# Fitting a nanobody to a Streptomyces transcriptional regulator

How does a binder grip a surface made largely of alanines and leucines, broken by a few polar groups? Nonpolar side chains call for a close fit in shape, while a histidine and exposed backbone need well-aimed hydrogen bonds. This is the problem posed by a patch of helix, strand and loop on a transcriptional regulator from an unclassified Streptomyces.

Target sequence: MVGDGHQGALGKDGRLGQHSVERATQLRQALLAAGFAPAYPQTRLDDPRLEPIRSALERILHGHLPYPAVVVDRLGDLVSANAAFHRLIAGADPSLLLAPMSVPRVLLHPQGLAPRIVNLDEWAWHIIERLRAESARNPDARLQSLVCELLDLAPPRPRESPDHLGLAVPLRLRAHDPADTRELTLVTTLAHFGTAVDVTIAELRLEAFLPADEGTGAMLAELVES

Starting nanobody: QVQLVESGGGLVQAGGSLRLSCAASGRSVSRYTMGWFRQAPGKEREFVAAIIRDVDVTYYADSVKGRFTISRDNAKNTVYLQMNSLKPEDTAVYYCAAADNLGFIVSESFYEYWGQGTQVTVSS

However believable they look, the structures and binding effects here are all computed, with none measured. Numbering is sequential along each chain and follows no antibody scheme.

At the start, the binder's CDR2 loop lays Ile52, Val55, Val57 and Tyr59 against the helix around target His86. In CDR3, Leu102 meets target Asn82 and Ala83, and Phe104 meets target Ala99. Each round edits the parent sequence, meaning the best nanobody so far, and is judged against it.

## Round 1: valine 57 to leucine, tyrosine 59 to leucine

Q: What do two leucines do in CDR2?

A: They bring a large predicted loss, so the parent sequence stays. Val57 originally packs against target His86, Arg87 and Ala90, while Tyr59 hydrogen-bonds to target His86 and touches target Leu97. Leucine cannot supply that bond, a possible cause, though the variant has no reliable pose to inspect.

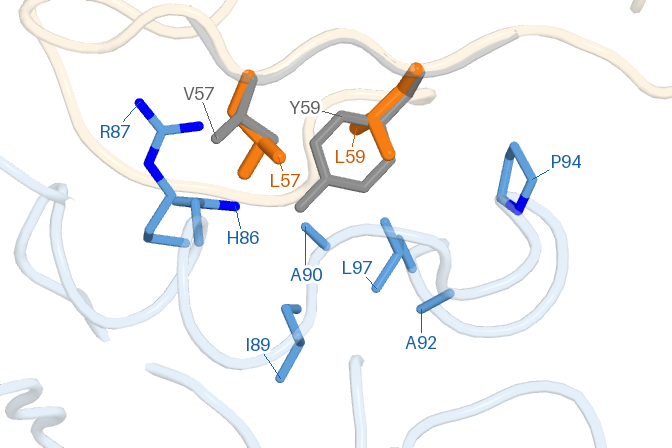
Valine 57 and tyrosine 59 to leucine, overlaid on the earlier pose near target His86 and Leu97, with old side chains gray, new ones orange and target residues blue. Here and below, any dashes link polar atoms that lie close in one sampled model; the description keeps to bonds found in a majority of the models.

## Round 2: glycine 103 to alanine, serine 109 to glutamate

Q: How does CDR3 take an added methyl and an acid?

A: Predicted affinity increases greatly, and both edits are kept. Neither original residue touches the target steadily. In the shifted pose, Ala103 rests on target Leu78 while Glu109 still lacks a steady partner. The new nonpolar contact is the likelier contributor, though the edits are not separated.

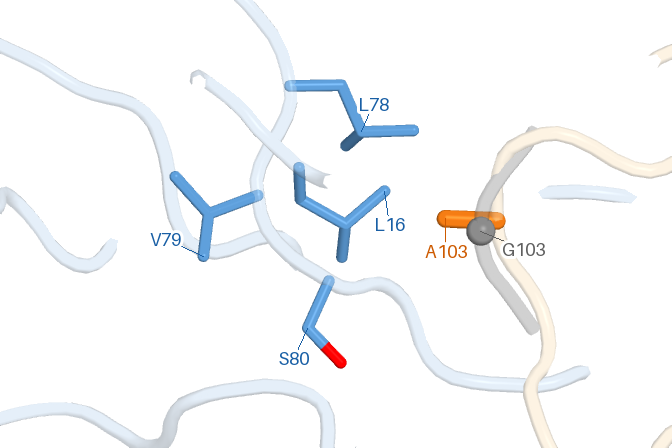
Glycine 103 to alanine, beside target Leu78, Val79 and Ser80.

## Round 3: tyrosine 59 to phenylalanine, phenylalanine 110 to histidine

Q: What if CDR2 drops a hydroxyl and a CDR3 ring turns polar?

A: The variant is predicted to bind far worse and is discarded. It cannot be placed with confidence. Phenylalanine lacks the hydroxyl with which Tyr59 bonds to target His86, and histidine may poorly replace Phe110 against target Ala99.

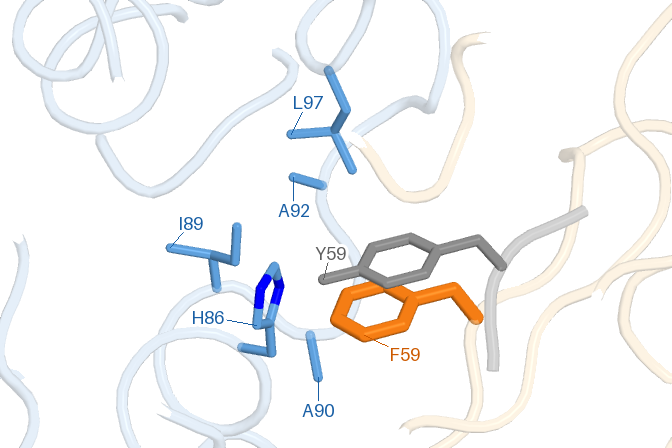
Tyrosine 59 to phenylalanine, near target His86 and Leu97.

## Round 4: leucine 102 to tyrosine, serine 107 to aspartate

Q: How do a phenol and a carboxylate fare in CDR3?

A: The pair is predicted to stabilize the complex and joins the parent sequence. Tyr102 keeps leucine's contacts with target Ala81, Asn82 and His86, including a backbone hydrogen bond to the histidine, and adds target Ala83. Where serine only grazes target Leu98 and Ala99, Asp107 packs against both and hydrogen-bonds to the alanine's backbone, a natural role for a carboxylate. As the pose moves, Val55 reaches target Arg87 and Phe104 reaches target Val79.

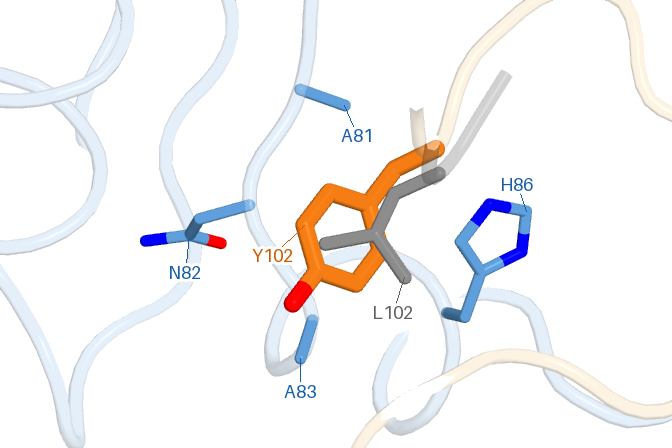
Leucine 102 to tyrosine, with target Ala81, Asn82, Ala83 and His86.

## Round 5: aspartate 54 to threonine, phenylalanine 110 to methionine

Q: What follows from removing a CDR2 charge and a CDR3 ring?

A: Predicted affinity decreases, and neither edit stays. Either residue at 54 just brushes target Ala83. Met110 loses phenylalanine's faint contact with target Ala99, and Phe104 slips off target Leu78, suggesting a less well seated CDR3.

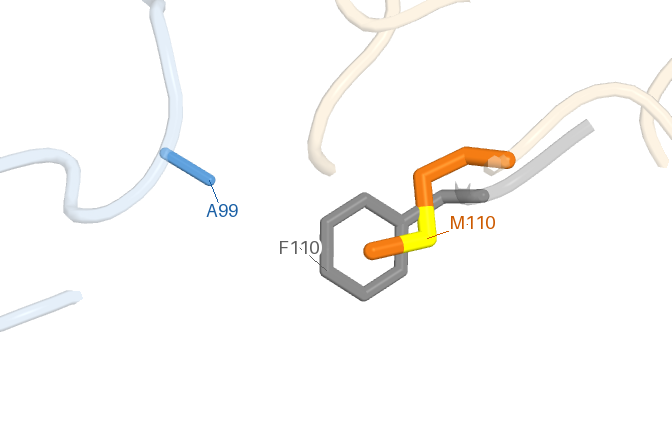
Phenylalanine 110 to methionine, with target Ala99.

## Round 6: tyrosine 102 to isoleucine, phenylalanine 110 to tryptophan

Q: What if CDR3 loses one ring and enlarges another?

A: This is expected to be a weaker binder, and the parent sequence stands. Ile102 retains the backbone bond to target His86 but loses tyrosine's packing against it. Trp110 leaves target Ala99 for target His6 in an altered pose. Either change could be responsible.

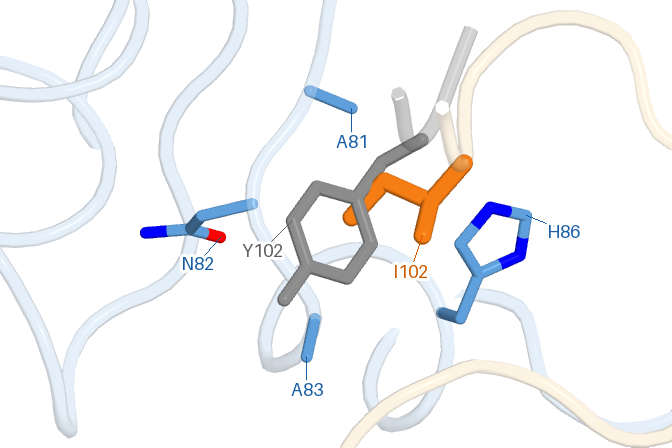
Tyrosine 102 to isoleucine, beside target Ala81, Asn82, Ala83 and His86.

## Round 7: valine 55 to threonine, phenylalanine 110 to tyrosine

Q: What is the effect of new hydroxyls in CDR2 and CDR3?

A: The result is a predicted gain, and both carry forward. Thr55 keeps valine's contact with target Arg87 and adds target Ala83, while Tyr110, like phenylalanine, skims target Ala99. Phe104 leaves target Val79, but Asp54 gains a backbone hydrogen bond to target Arg87, so the shifted pose may seat CDR2 better.

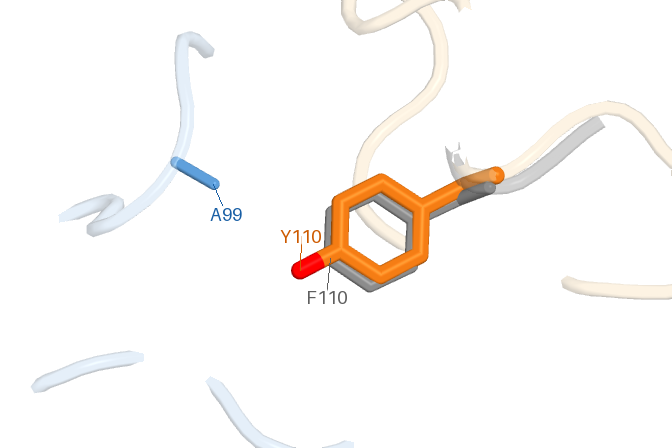
Phenylalanine 110 to tyrosine, with target Ala99.

## Round 8: valine 57 to tyrosine, aspartate 107 to glutamine

Q: How do longer side chains fare in CDR2 and CDR3?

A: They are predicted to destabilize the complex severely and are dropped. No trustworthy pose emerges. Tyrosine may crowd the space Val57 fills against target His86, Arg87 and Ala90, and glutamine may miss aspartate's bond to the backbone of target Ala99.

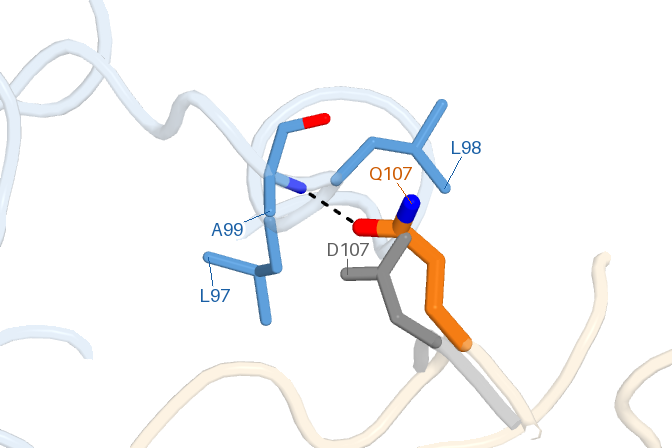
Aspartate 107 to glutamine, near target Leu97, Leu98 and Ala99.

## Round 9: tyrosine 102 to serine, alanine 103 to glycine

Q: What happens when these CDR3 neighbors shrink?

A: Predicted affinity decreases sharply, leaving the parent sequence in place. Ser102 holds on to target His86 and bonds to the backbone of target Ala81, but gives up packing across target Ala81 to Ala83. Gly103 hardly reaches target Leu78, and CDR2 loses contacts too. A new salt bridge from Arg53 to target Glu58 apparently cannot compensate.

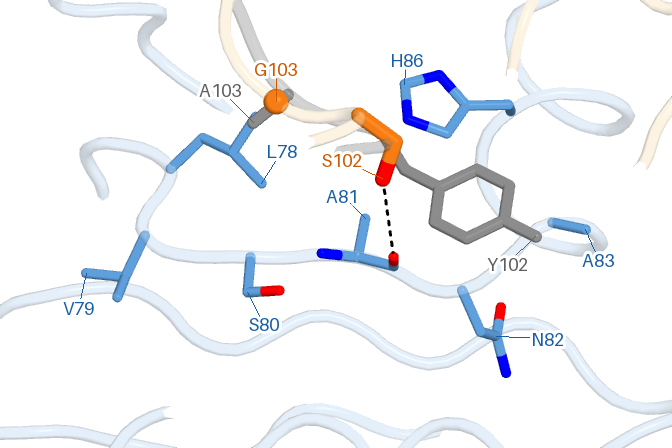
Tyrosine 102 to serine and alanine 103 to glycine, with target Leu78, Ala81 and His86.

## Round 10: alanine 99 to glycine, phenylalanine 104 to glycine

Q: How does the binder respond to two new glycines in CDR3?

A: It is predicted to bind better and becomes the parent sequence. Binder position 99 has no steady contact before or after, and Gly104 surrenders most of phenylalanine's contact with target Ala99. Framework Phe47 also leaves target Pro94, but Ile105 now meets target His86 and Tyr110 settles on target Ala99. Glycine's flexibility may permit this rearrangement.

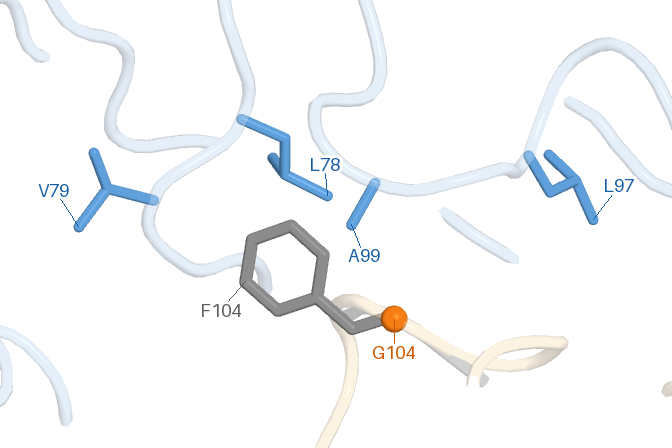
Phenylalanine 104 to glycine, with target Leu78, Val79, Leu97 and Ala99.

## Round 11: isoleucine 105 to valine, tyrosine 110 to arginine

Q: What comes of trimming one CDR3 residue and charging another?

A: A large predicted loss rules the pair out. Val105 still touches target His86, whereas Arg110 loses tyrosine's packing on target Ala99. A flexible cation probably suits that methyl group less than a ring does, though the valine may also cost something.

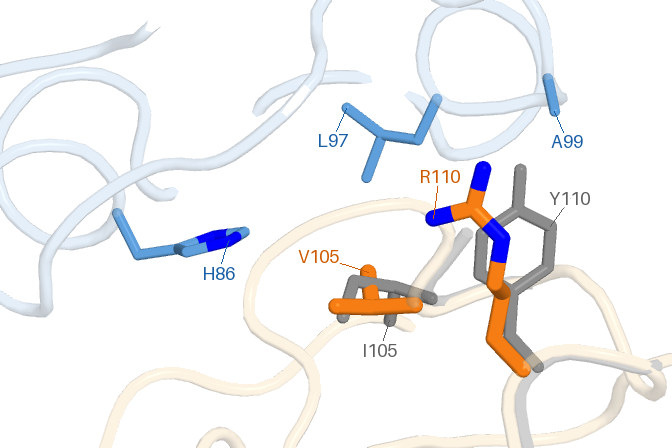
Isoleucine 105 to valine and tyrosine 110 to arginine, with target His86 and Ala99.

## Round 12: tyrosine 59 to isoleucine, valine 106 to isoleucine

Q: How does isoleucine serve at these CDR2 and CDR3 positions?

A: The variant is expected to be a much weaker binder and is set aside. Its placement is uncertain. Isoleucine cannot reproduce the Tyr59 bond to target His86, and it adds bulk where Val106 fits against target Leu97 and Leu98.

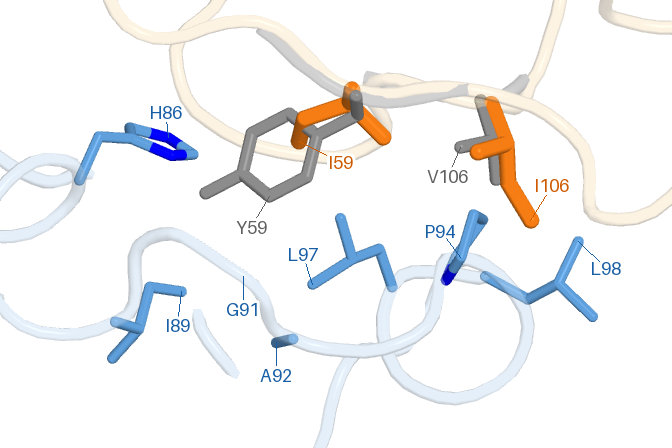
Tyrosine 59 and valine 106 to isoleucine, overlaid on the earlier pose near target His86, Leu97 and Leu98.

## Round 13: alanine 103 to methionine, valine 106 to leucine

Q: What does extra nonpolar bulk do in CDR3?

A: It is predicted to destabilize the complex greatly and is not retained. Met103 extends from target Leu78 to Val79, and Leu106 trades target Leu97 for Pro94. The binder shifts, removing the packing of Val57 on target His86 and of Asp107 on target Leu98 and Ala99. The larger groups seem to displace other contacts.

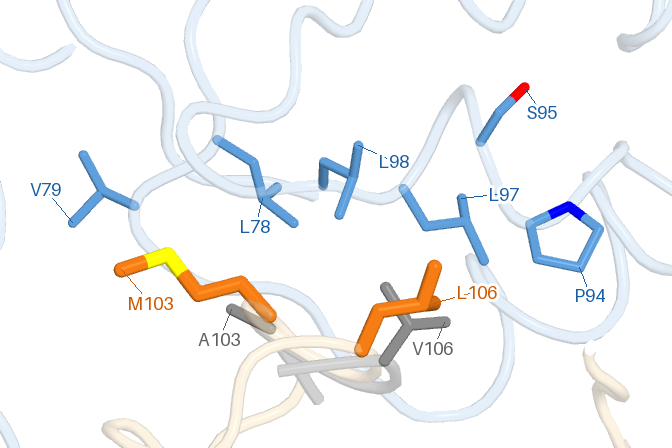
Alanine 103 to methionine and valine 106 to leucine, with target Leu78, Val79, Pro94 and Leu98.

## Round 14: valine 106 to isoleucine, aspartate 107 to glutamate

Q: What if these CDR3 neighbors each grow by one carbon?

A: The design is predicted to bind worse, so the parent sequence remains. Glu107 preserves aspartate's contacts, including the bond to target Ala99. Ile106 keeps target Leu98 but loses target Leu97, which points tentatively to a poorer fit at 106.

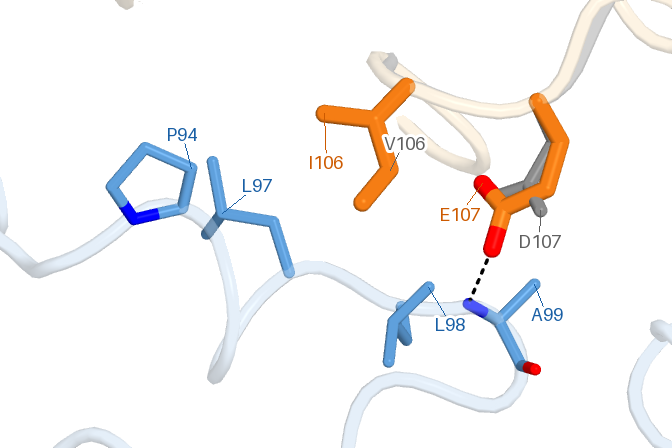
Valine 106 to isoleucine and aspartate 107 to glutamate near target Leu97, Leu98 and Ala99, with the old binder overlaid on the new pose.

## Round 15: arginine 53 to glutamine, aspartate 54 to glycine

Q: How does CDR2 fare without these opposite charges?

A: Predicted affinity decreases steeply, and both edits are dropped. Gln53 loses only arginine's light touch on target Ala83, and Gly54 keeps the backbone bond to target Arg87. The contacts do not explain so large an effect.

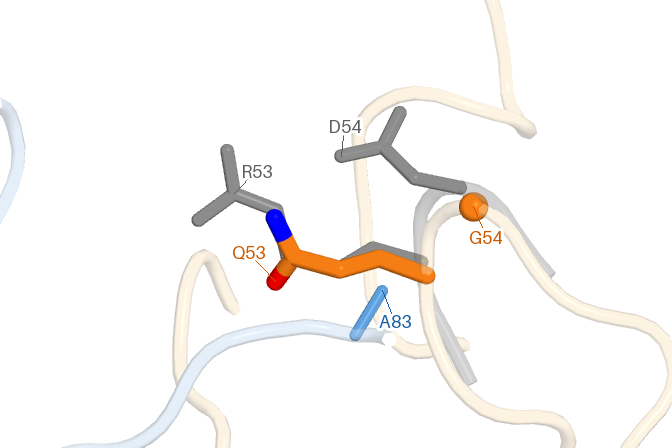
Arginine 53 to glutamine and aspartate 54 to glycine, with target Ala83.

## Round 16: isoleucine 105 to methionine, tyrosine 110 to valine

Q: What if CDR3 exchanges a branched chain for a flexible one, and a ring for a branch?

A: The predicted loss is large, and the parent sequence is retained. Met105 moves from target His86 to Leu97, and Val110 scarcely reaches target Ala99. The shifted binder bonds to target Glu58 through Arg53 and Tyr102, but brings Asp54 near that like charge and breaks its bond to target Arg87. Repulsion and reduced CDR2 packing may outweigh the new bonds.

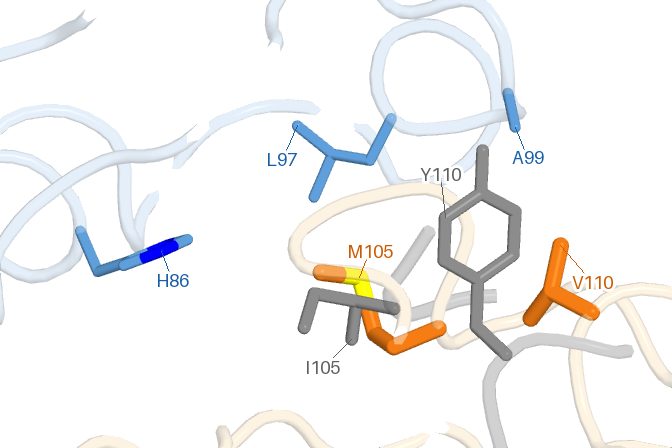
Isoleucine 105 to methionine and tyrosine 110 to valine, with target His86, Leu97 and Ala99.

## The final design and what the target wants

The best design comes from round 10 and also carries the edits of rounds 2, 4 and 7. It is predicted to bind far better than the start, with a confidently modelled interface.

Final nanobody: QVQLVESGGGLVQAGGSLRLSCAASGRSVSRYTMGWFRQAPGKEREFVAAIIRDTDVTYYADSVKGRFTISRDNAKNTVYLQMNSLKPEDTAVYYCAAGDNYAGIVDEEYYEYWGQGTQVTVSS

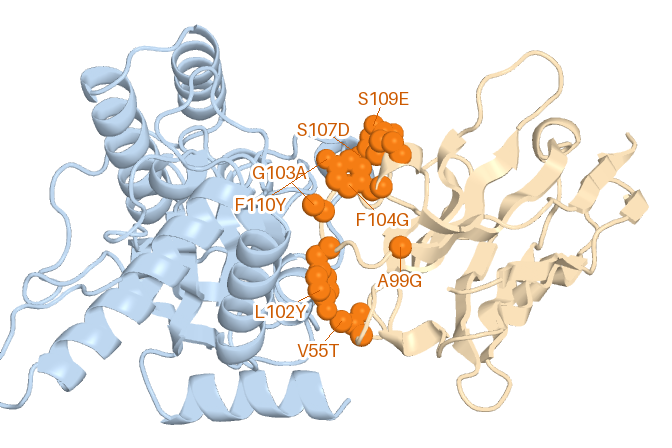
The final complex, with the target pale blue, the binder pale orange and side chains that differ from the start as orange spheres.

Because edits come in pairs, preferences at single positions are inferences. The predictions favor surrounding target His86 with the binder's nonpolar Ile52, Val57 and Ile105 and its tyrosines at 59 and 102. Tyr59 bonds through its hydroxyl and Tyr102 through its backbone. Nearby, they favor keeping the binder's Arg53, Asp54 and Thr55.

Along CDR3, they favor a small alanine at 103 against target Leu78, glycines at binder positions 99 and 104, and a compact valine at 106 against target Leu97 and Leu98. Target Ala99 is best served by a short hydrogen-bond acceptor, Asp107, and a ring, Tyr110.

The predictions argue against replacing Tyr59, since every variant lacking it loses a dependable pose. They also disfavor enlarging binder positions 57, 103, 106 or 107 beyond their final size, or removing the rings at 102 and 110.